# Designing a nanobody against a DUF2624 domain protein

A phenylalanine near the target's C-terminus sits amid side chains from the nanobody's framework, CDR2 and CDR3. It belongs to a largely helical, hydrophobic site on a DUF2624 domain-containing protein from the Terrabacteria group. All structures and binding effects described here are computed, and none has been measured.

Target sequence: MNIYLISEYVNRLKKSDITYYAEKQGISLDKEEIELIYNYIKKDYKTIIYGNPKDILNEIKFKVKPLTYNKIENLYIKFKDKIDMFTQNIREG

Starting nanobody: QVQLQESGGGLVQAGGSLRLSCAASGRTFSLFGFGWFRQAPGKEREFVAAIIVFGDRKNYADSVKGRFTISRDNAKNTVYLQMNSLKPEDTAVYYCAALAFFLIFFADVYWGQGTQVTVSS

Predicted starting complex, target first:
């Protein structure tokens, strides 16, 4: 898979997809939270995927309900754990 | 859903070579990385090699560096593991794994059924 396929996926993403996937993870988002998450994904997906999303997560922390943020953070941790399975033995370089 | 099918395993003399293949089918546009893992009898599954699609980064376990090469053919949705200078301790079932995205933080790992590699002395 290359960057064009990820970009196409993000470009096709709808707010209803955010609701659907959040509900599958047991996360209930209100309308303002859906809008917020949708906008971060549309604008910042490259930073989230390729970079360090810490600043984005810190901003989200203060804009969603605390239980919602805890679940989002856990999703990110699980995501990084799966990435780390495939990046073991990478040296900074 | 993604299905993975390994092939290319077999019996080989120490010092020999084998090339494993892993063909991916299904929702392959969501695949983000591929890896090879192995499990010898009585041991836990261990990491061997991986390739992450964007950035084209390759990672290897220390025990196989310089002997094994991971590569991919996007046109065929196939990942390869070239194994050279094989040693008896490389004997294991080799599993292909694929990392898939569905939403940025929502990811799964898919596994093949494994292919046996046996290296005789």
């Amino acid at each position: 898979m290359n960057i064009y396929l990820i970009s196409e996926y993000v470009n096709r993403l709808k707010k209803s997809d955010i609701t659907y996937y959040a509900e599958k993870q047991g996360i209930s988002l209100d309308k303002e939270e859906i809008e917020l998450i949708y906008n971060y994904i549309k604008k910042d997906y490259k930073t989230i995927i390729y970079g360090n999303p810490k600043d984005i997560l810190n901003e989200i922390k203060f804009k969603v309900k605390p239980l919602t943020y805890n679940k989002i953070e856990n999703l990110y941790i699980k995501f990084k754990d799966k990435i780390d399975m495939f990046t073991q033995n990478i040296r900074e370089g | 859903q993604v299905q993975l099918q390994e092939s290319g395993g077999g019996l080989v003399q120490a010092g020999g070579s084998l090339r494993l293949s892993c063909a991916a089918s299904g929702r392959t546009f969501s695949l983000f990385g591929f890896g090879w893992f192995r499990q010898a009898p009585g041991k836990e599954r261990e990491f061997v090699a991986a390739i992450i699609v964007f950035g084209d980064r390759k990672n290897y376990a220390d025990s196989v560096k310089g002997r094994f090469t991971i590569s991919r053919d996007n046109a065929k949705n196939t990942v390869y593991l070239q194994m050279n200078s094989l040693k008896p301790e490389d004997t294991a079932v080799y599993y292909c794994a694929a990392l898939a995205f569905f939403l940025i933080f929502f990811a799964d790992v898919y596994w093949g059924q494994g292919t046996q590699v046996t290296v005789s002395s």

Numbering runs sequentially along each chain, without an antibody scheme, making that phenylalanine target F86. Each round mutates the parent sequence, meaning the best design so far, and is compared with it.

1. What does L103F do in CDR3? Predicted binding is improved, and the mutation is carried forward. The leucine rests against target Y21, whereas the phenylalanine also reaches target I18, A22, I41 and L75. The larger ring appears to fill a hydrophobic pocket that leucine leaves partly empty.

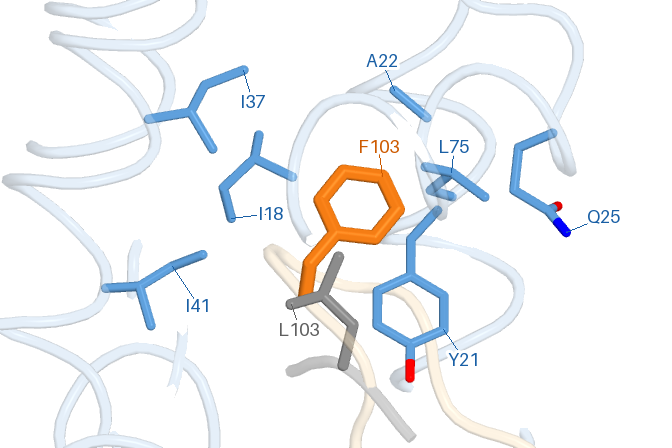
L103F, with the old side chain in gray, the new one in orange, and target residues including I18, Y21, I41 and L75 in blue. Dashes in these pictures mark polar contacts in a single prediction; only those that persist from model to model count as bonds in the text.

2. How does F105V, further along CDR3, fare? It underperforms in silico, so F105 stays. The ring lies among target I48, P53, L57, I72, L75, Y76 and F79, while valine only grazes I48, L75 and F79. Valine is hydrophobic too, but is probably too short to span this pocket.

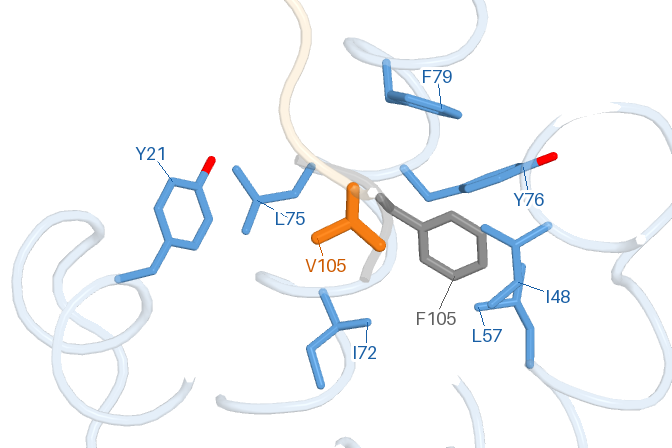
F105V among target I48, L57, I72, L75, Y76 and F79.

3. What follows from L99Q in CDR3? Predicted binding is sharply reduced, and the mutation is dropped. L99 lies against target K82, I83 and F86. The variant cannot be placed reliably on the target, so its contacts are unknown. A plausible cause is the cost of burying a polar amide against a mostly nonpolar surface.

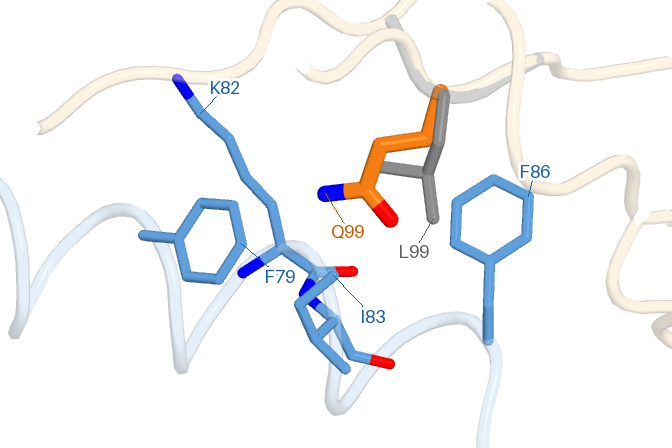
L99Q laid onto the parent's pose, beside target F79, K82, I83 and F86.

4. What happens with I104R in the same loop? It is computed to be strongly unfavorable, and I104 is retained. The isoleucine meets target I37, I41 and I48, but no dependable bound structure emerges with arginine. That all-isoleucine patch presumably offers nothing to compensate a long, charged side chain for leaving water.

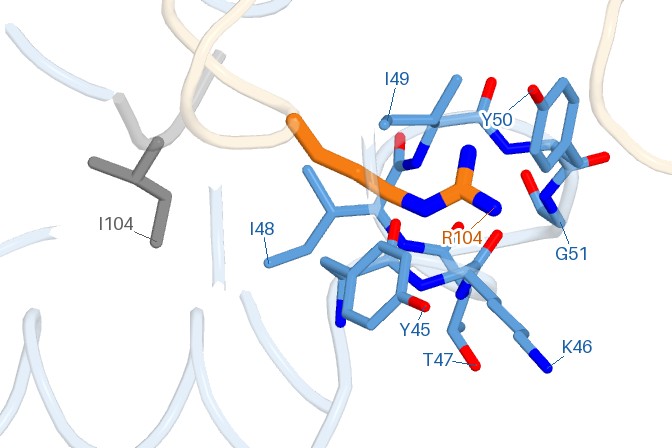
I104R superimposed on the parent's pose, with target Y45 through G51.

5. What is the effect of S30L/F105L/F106D? Predicted binding is essentially unchanged, and the parent sequence stands. In CDR1, L30 keeps the serine's contact with target Y9 and adds I6. In CDR3, L105 holds target I48, Y76 and F79 but loses the rest of its pocket, while D106 keeps target Y21 and loses Q25. Elsewhere, binder I104 gains target Y45, and binder F101 leaves target I6. Gains and losses may cancel, but this round cannot separate them.

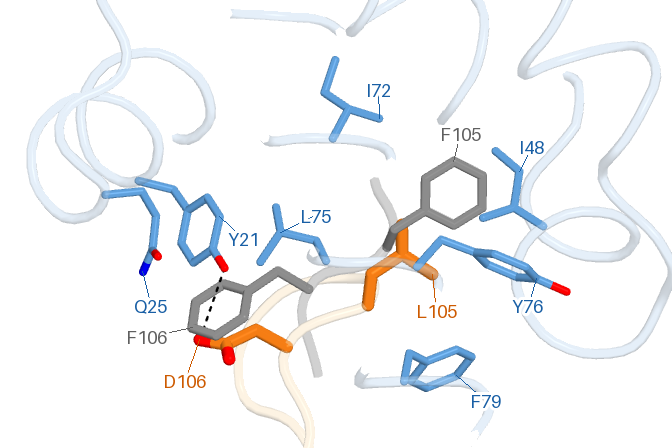
F105L and F106D with target Y21, Q25, I48, Y76 and F79.

6. How does the design respond to L99W? It underperforms badly in silico, and L99 remains. Where leucine fits against target K82, I83 and F86, tryptophan gives no trustworthy placement of the nanobody. The indole may simply be too bulky. Together with the glutamine result, this suggests that both size and polarity matter here.

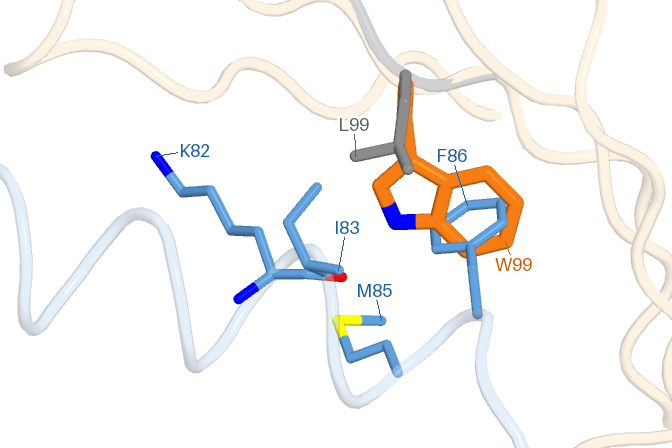
L99W laid onto the parent's pose, near target K82, I83, M85 and F86.

7. What does F29D/S30L/G33I do in CDR1? The combination is computed to be favorable, and all three mutations enter the parent sequence. F29 only brushes target L5, I6 and Y9, whereas D29 forms a salt bridge with target R12. L30 touches target Y9 as serine does, and I33 reaches target F86 where glycine has no steady contact. Binder F101 also gains target I48, although binder R27 now lies near the like charge of R12. The salt bridge and added packing could both help, but no mutation can be credited alone.

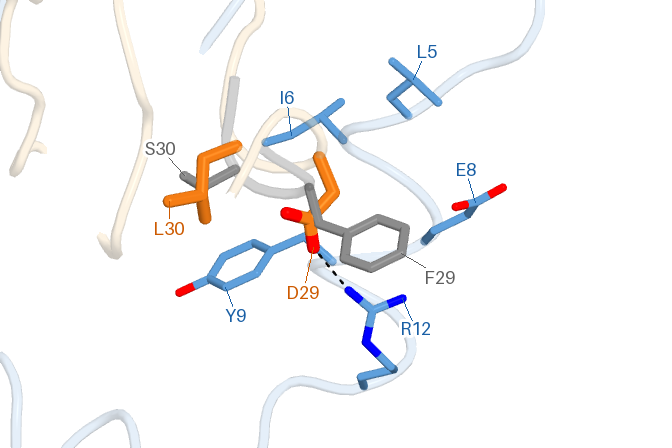
F29D and S30L beside target L5, I6, E8, Y9 and R12.

8. How does F105L behave on its own? Predicted binding is greatly reduced, so phenylalanine is kept. Leucine retains target L75, Y76 and F79 but gives up I48, P53, L57 and I72. The salt bridge from binder D29 also disappears, as does the contact of binder I52 with target Y50. As with valine, an underfilled pocket is a likely cause. The neutral result in round 5 suggests that the cost depends on the accompanying sequence.

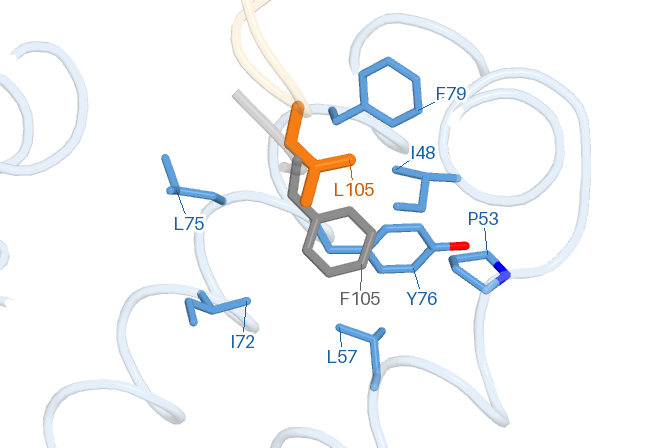
F105L among target I48, P53, L57, I72, L75, Y76 and F79.

9. What comes of I33F/D56L/D108E, one mutation in each CDR? The set leaves predicted binding about the same and is not adopted. F33 keeps the isoleucine's contact with target F86 and adds I49, Y50, I83 and T87, while binder I52 loses target Y50. Position 56 has no steady contact in either form, and E108 preserves the salt bridge to target K82. A wider contact patch need not mean a better prediction.

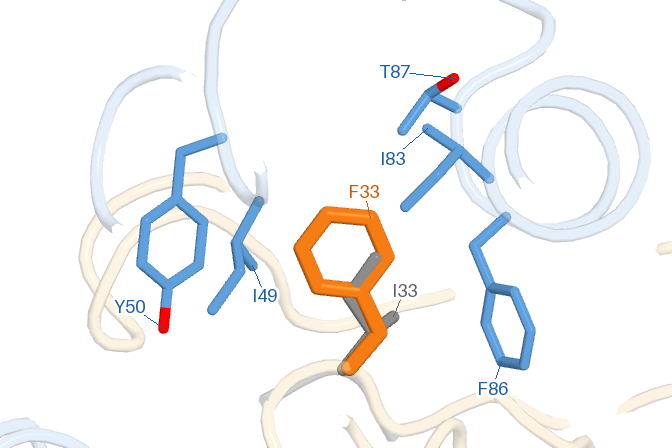
I33F with target I49, Y50, I83, F86 and T87.

10. What does F106D alone do in CDR3? It is computed to be unfavorable and is set aside. F106 leans on target Y21 and Q25, while aspartate keeps Y21 and forms a salt bridge with target K24. Some packing appears elsewhere, but CDR1 loses both its salt bridge to target R12 and the contact of L30 with target Y9. The new charge pair apparently fails to repay these losses.

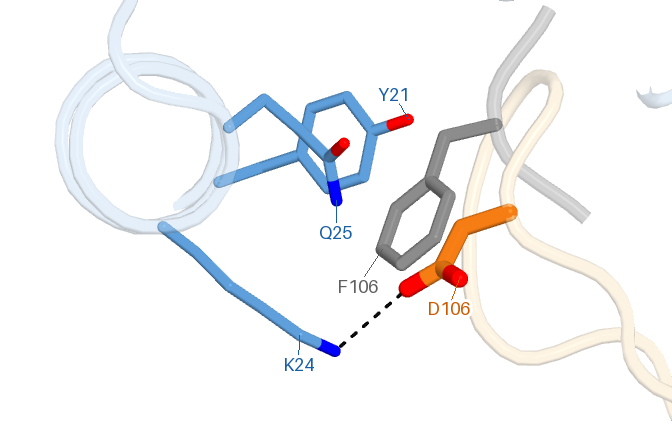
F106D beside target Y21, K24 and Q25.

11. How does F101L in CDR3 compare? The variant underperforms in silico, leaving F101 in place. The ring touches target Y9, I48 and I49, whereas leucine meets target F79 instead. Other contacts form, including a backbone hydrogen bond between binder F54 and target Y50. Even so, the ring's ability to link separate parts of the site seems to matter more.

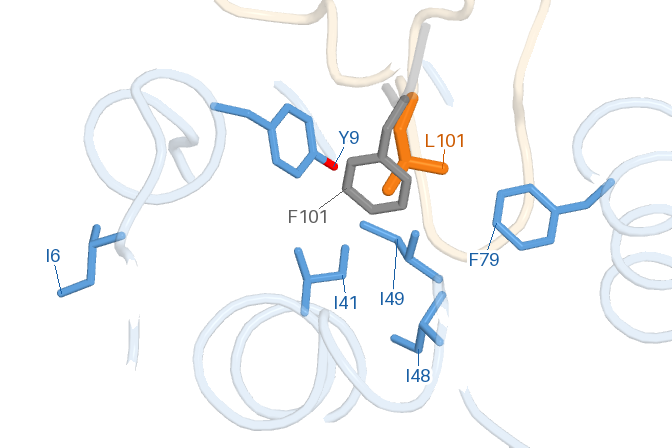
F101L with target I6, Y9, I41, I48, I49 and F79.

12. What happens with I52W in CDR2? It outperforms the parent sequence in silico and is carried forward. Both side chains rest against target Y50, and the only other change is that binder F101 loses target I48. An indole could offer the tyrosine a broader face, but the contacts alone do not explain the gain.

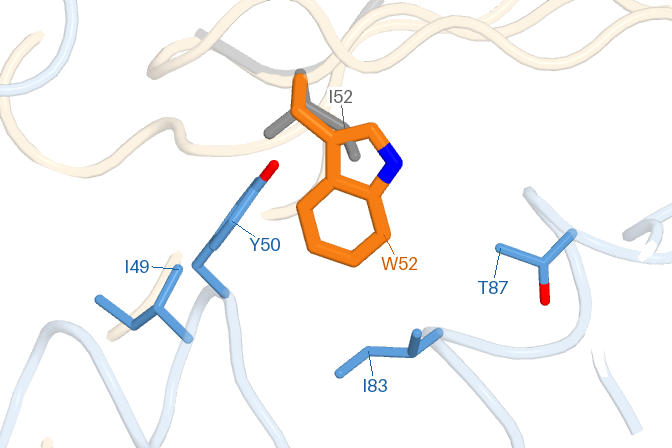
I52W near target I49, Y50, I83 and T87.

13. How does F106D fare alongside W52? Predicted binding is again reduced, and F106 stays. Packing against target Q25 is exchanged for a salt bridge to target K24. Binder I104 and V109 gain contacts, but binder D29 and L30 once more lose target R12 and Y9. The repetition suggests that this CDR3 mutation disturbs how CDR1 sits.

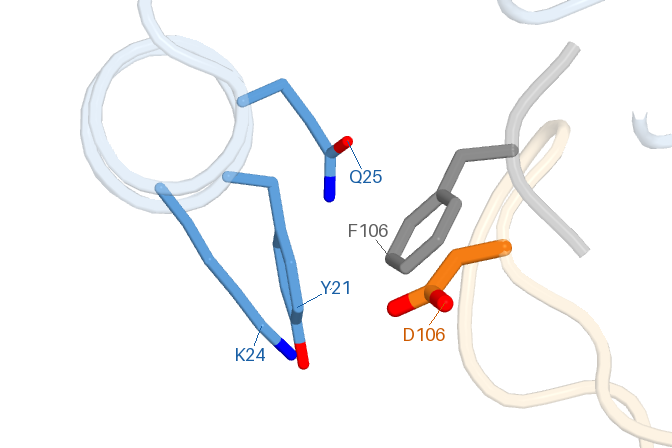
F106D with target Y21, K24 and Q25.

14. What is the effect of D108E by itself? Predicted binding is effectively unchanged, so the parent sequence keeps its CDR3 aspartate. Either acid forms a salt bridge with target K82, and in the variant binder W52 also touches target F86. The flexible lysine can probably accommodate the extra methylene group.

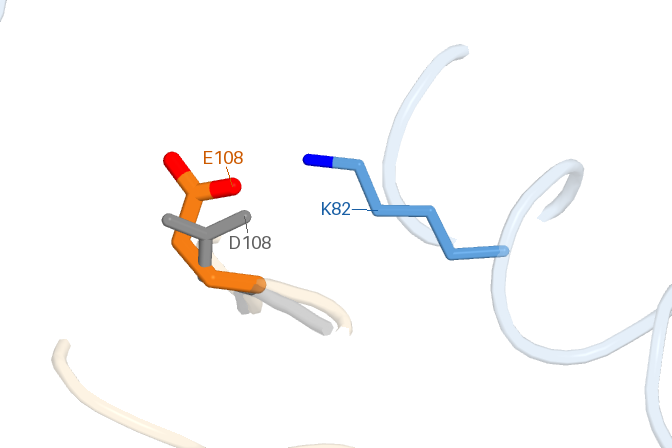
D108E beside target K82.

15. What does F54W do in CDR2? It is computed to be roughly neutral and is not retained. Tryptophan keeps the phenylalanine's packing against target Y50, adds a backbone hydrogen bond to it, and reaches target K46. Binder W52 also gains target F86. Why these additions bring no clear benefit is not evident from the contacts.

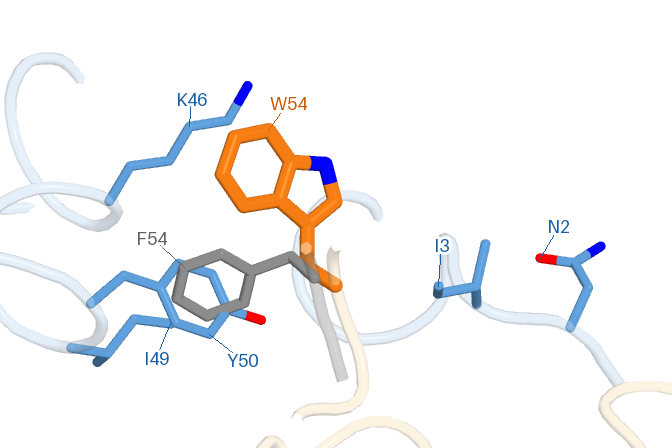
F54W with target N2, I3, K46, I49 and Y50.

16. How does A98Q, at the base of CDR3, turn out? Predicted binding is reduced, and alanine stays. A98 makes only glancing contact with target F86, and glutamine has no steady partner on the target, although binder W52 gains F86. The contacts explain little, but the longer side chain might crowd the nanobody's own structure.

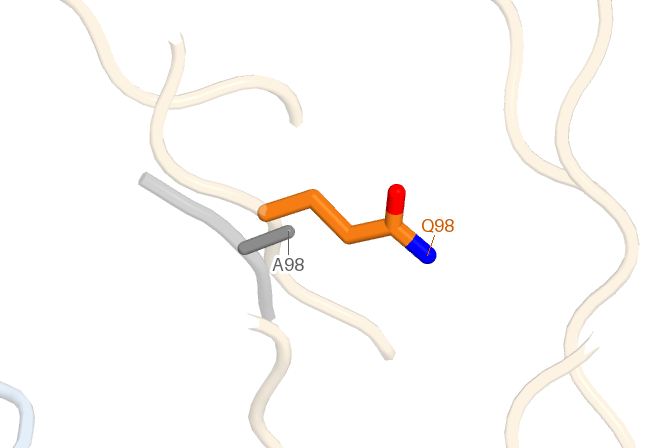
A98Q, with no target residue close enough to be drawn.

17. What results from F34M/F54V/F106D? This combination underperforms in silico and is discarded. In CDR1, position 34 skims target F86 before and after. V54 keeps target Y50 and adds I3, while D106 trades packing on target Q25 for faint contact with Y21 and Q25. Despite some new packing elsewhere, binder D29 loses target R12 and binder W52 loses target Y50. F106D is unfavorable alone and may contribute, but the roles of the other two are unresolved.

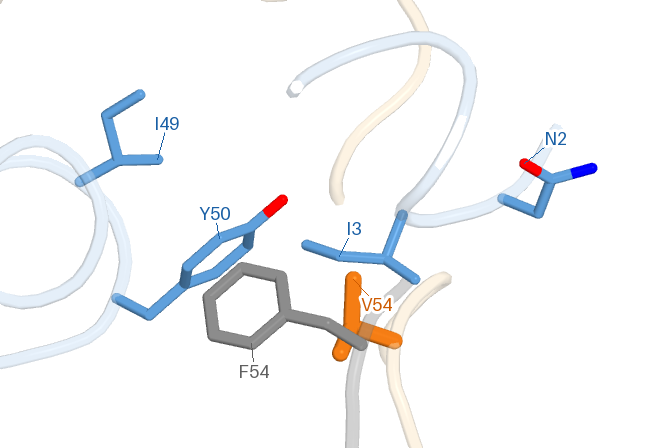
F54V near target N2, I3, I49 and Y50.

The best design overall comes from round 12 and carries F29D/S30L/G33I/I52W/L103F. Its predicted binding is greatly improved over the start, and its interface is modelled with moderate confidence.

Final nanobody: QVQLQESGGGLVQAGGSLRLSCAASGRTDLLFIFGWFRQAPGKEREFVAAIWVFGDRKNYADSVKGRFTISRDNAKNTVYLQMNSLKPEDTAVYYCAALAFFFIFFADVYWGQGTQVTVSS

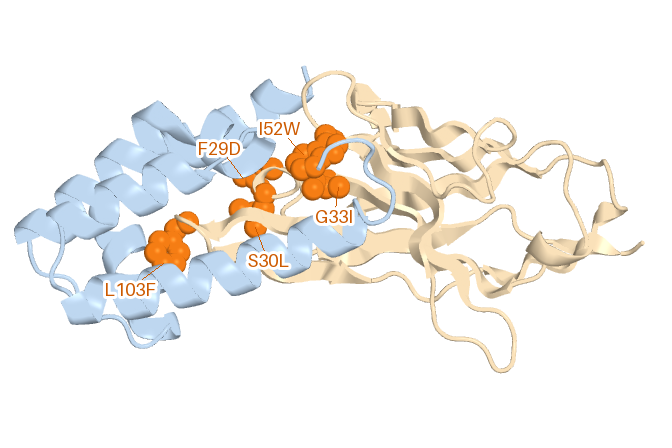
The whole final complex, with the target in pale blue, the binder in pale orange, and side chains that differ from the start as orange spheres.

The predictions favor a binder whose hydrophobic CDR3 carries the interface. They prefer phenylalanine at 101, against target Y9 and I49; at 103, in the pocket around target I18, Y21 and I41; and at 105, among target L57, I72, Y76 and F79. Aliphatic side chains suit 104, facing the target's isoleucines, and 99, where leucine fits beside target I83 and F86.

Around that core, the predictions favor tryptophan at 52 against target Y50 and phenylalanine at 106 against target Q25. They accept either acid at 108 opposite target K82, and either phenylalanine or tryptophan at 54. In CDR1, D29, L30 and I33 are favored as a group, facing target R12, Y9 and F86 respectively.

The predictions argue against glutamine or tryptophan at 99, arginine at 104, smaller aliphatic replacements at 101 or 105, glutamine at 98, and aspartate at 106, even when it gains a salt bridge.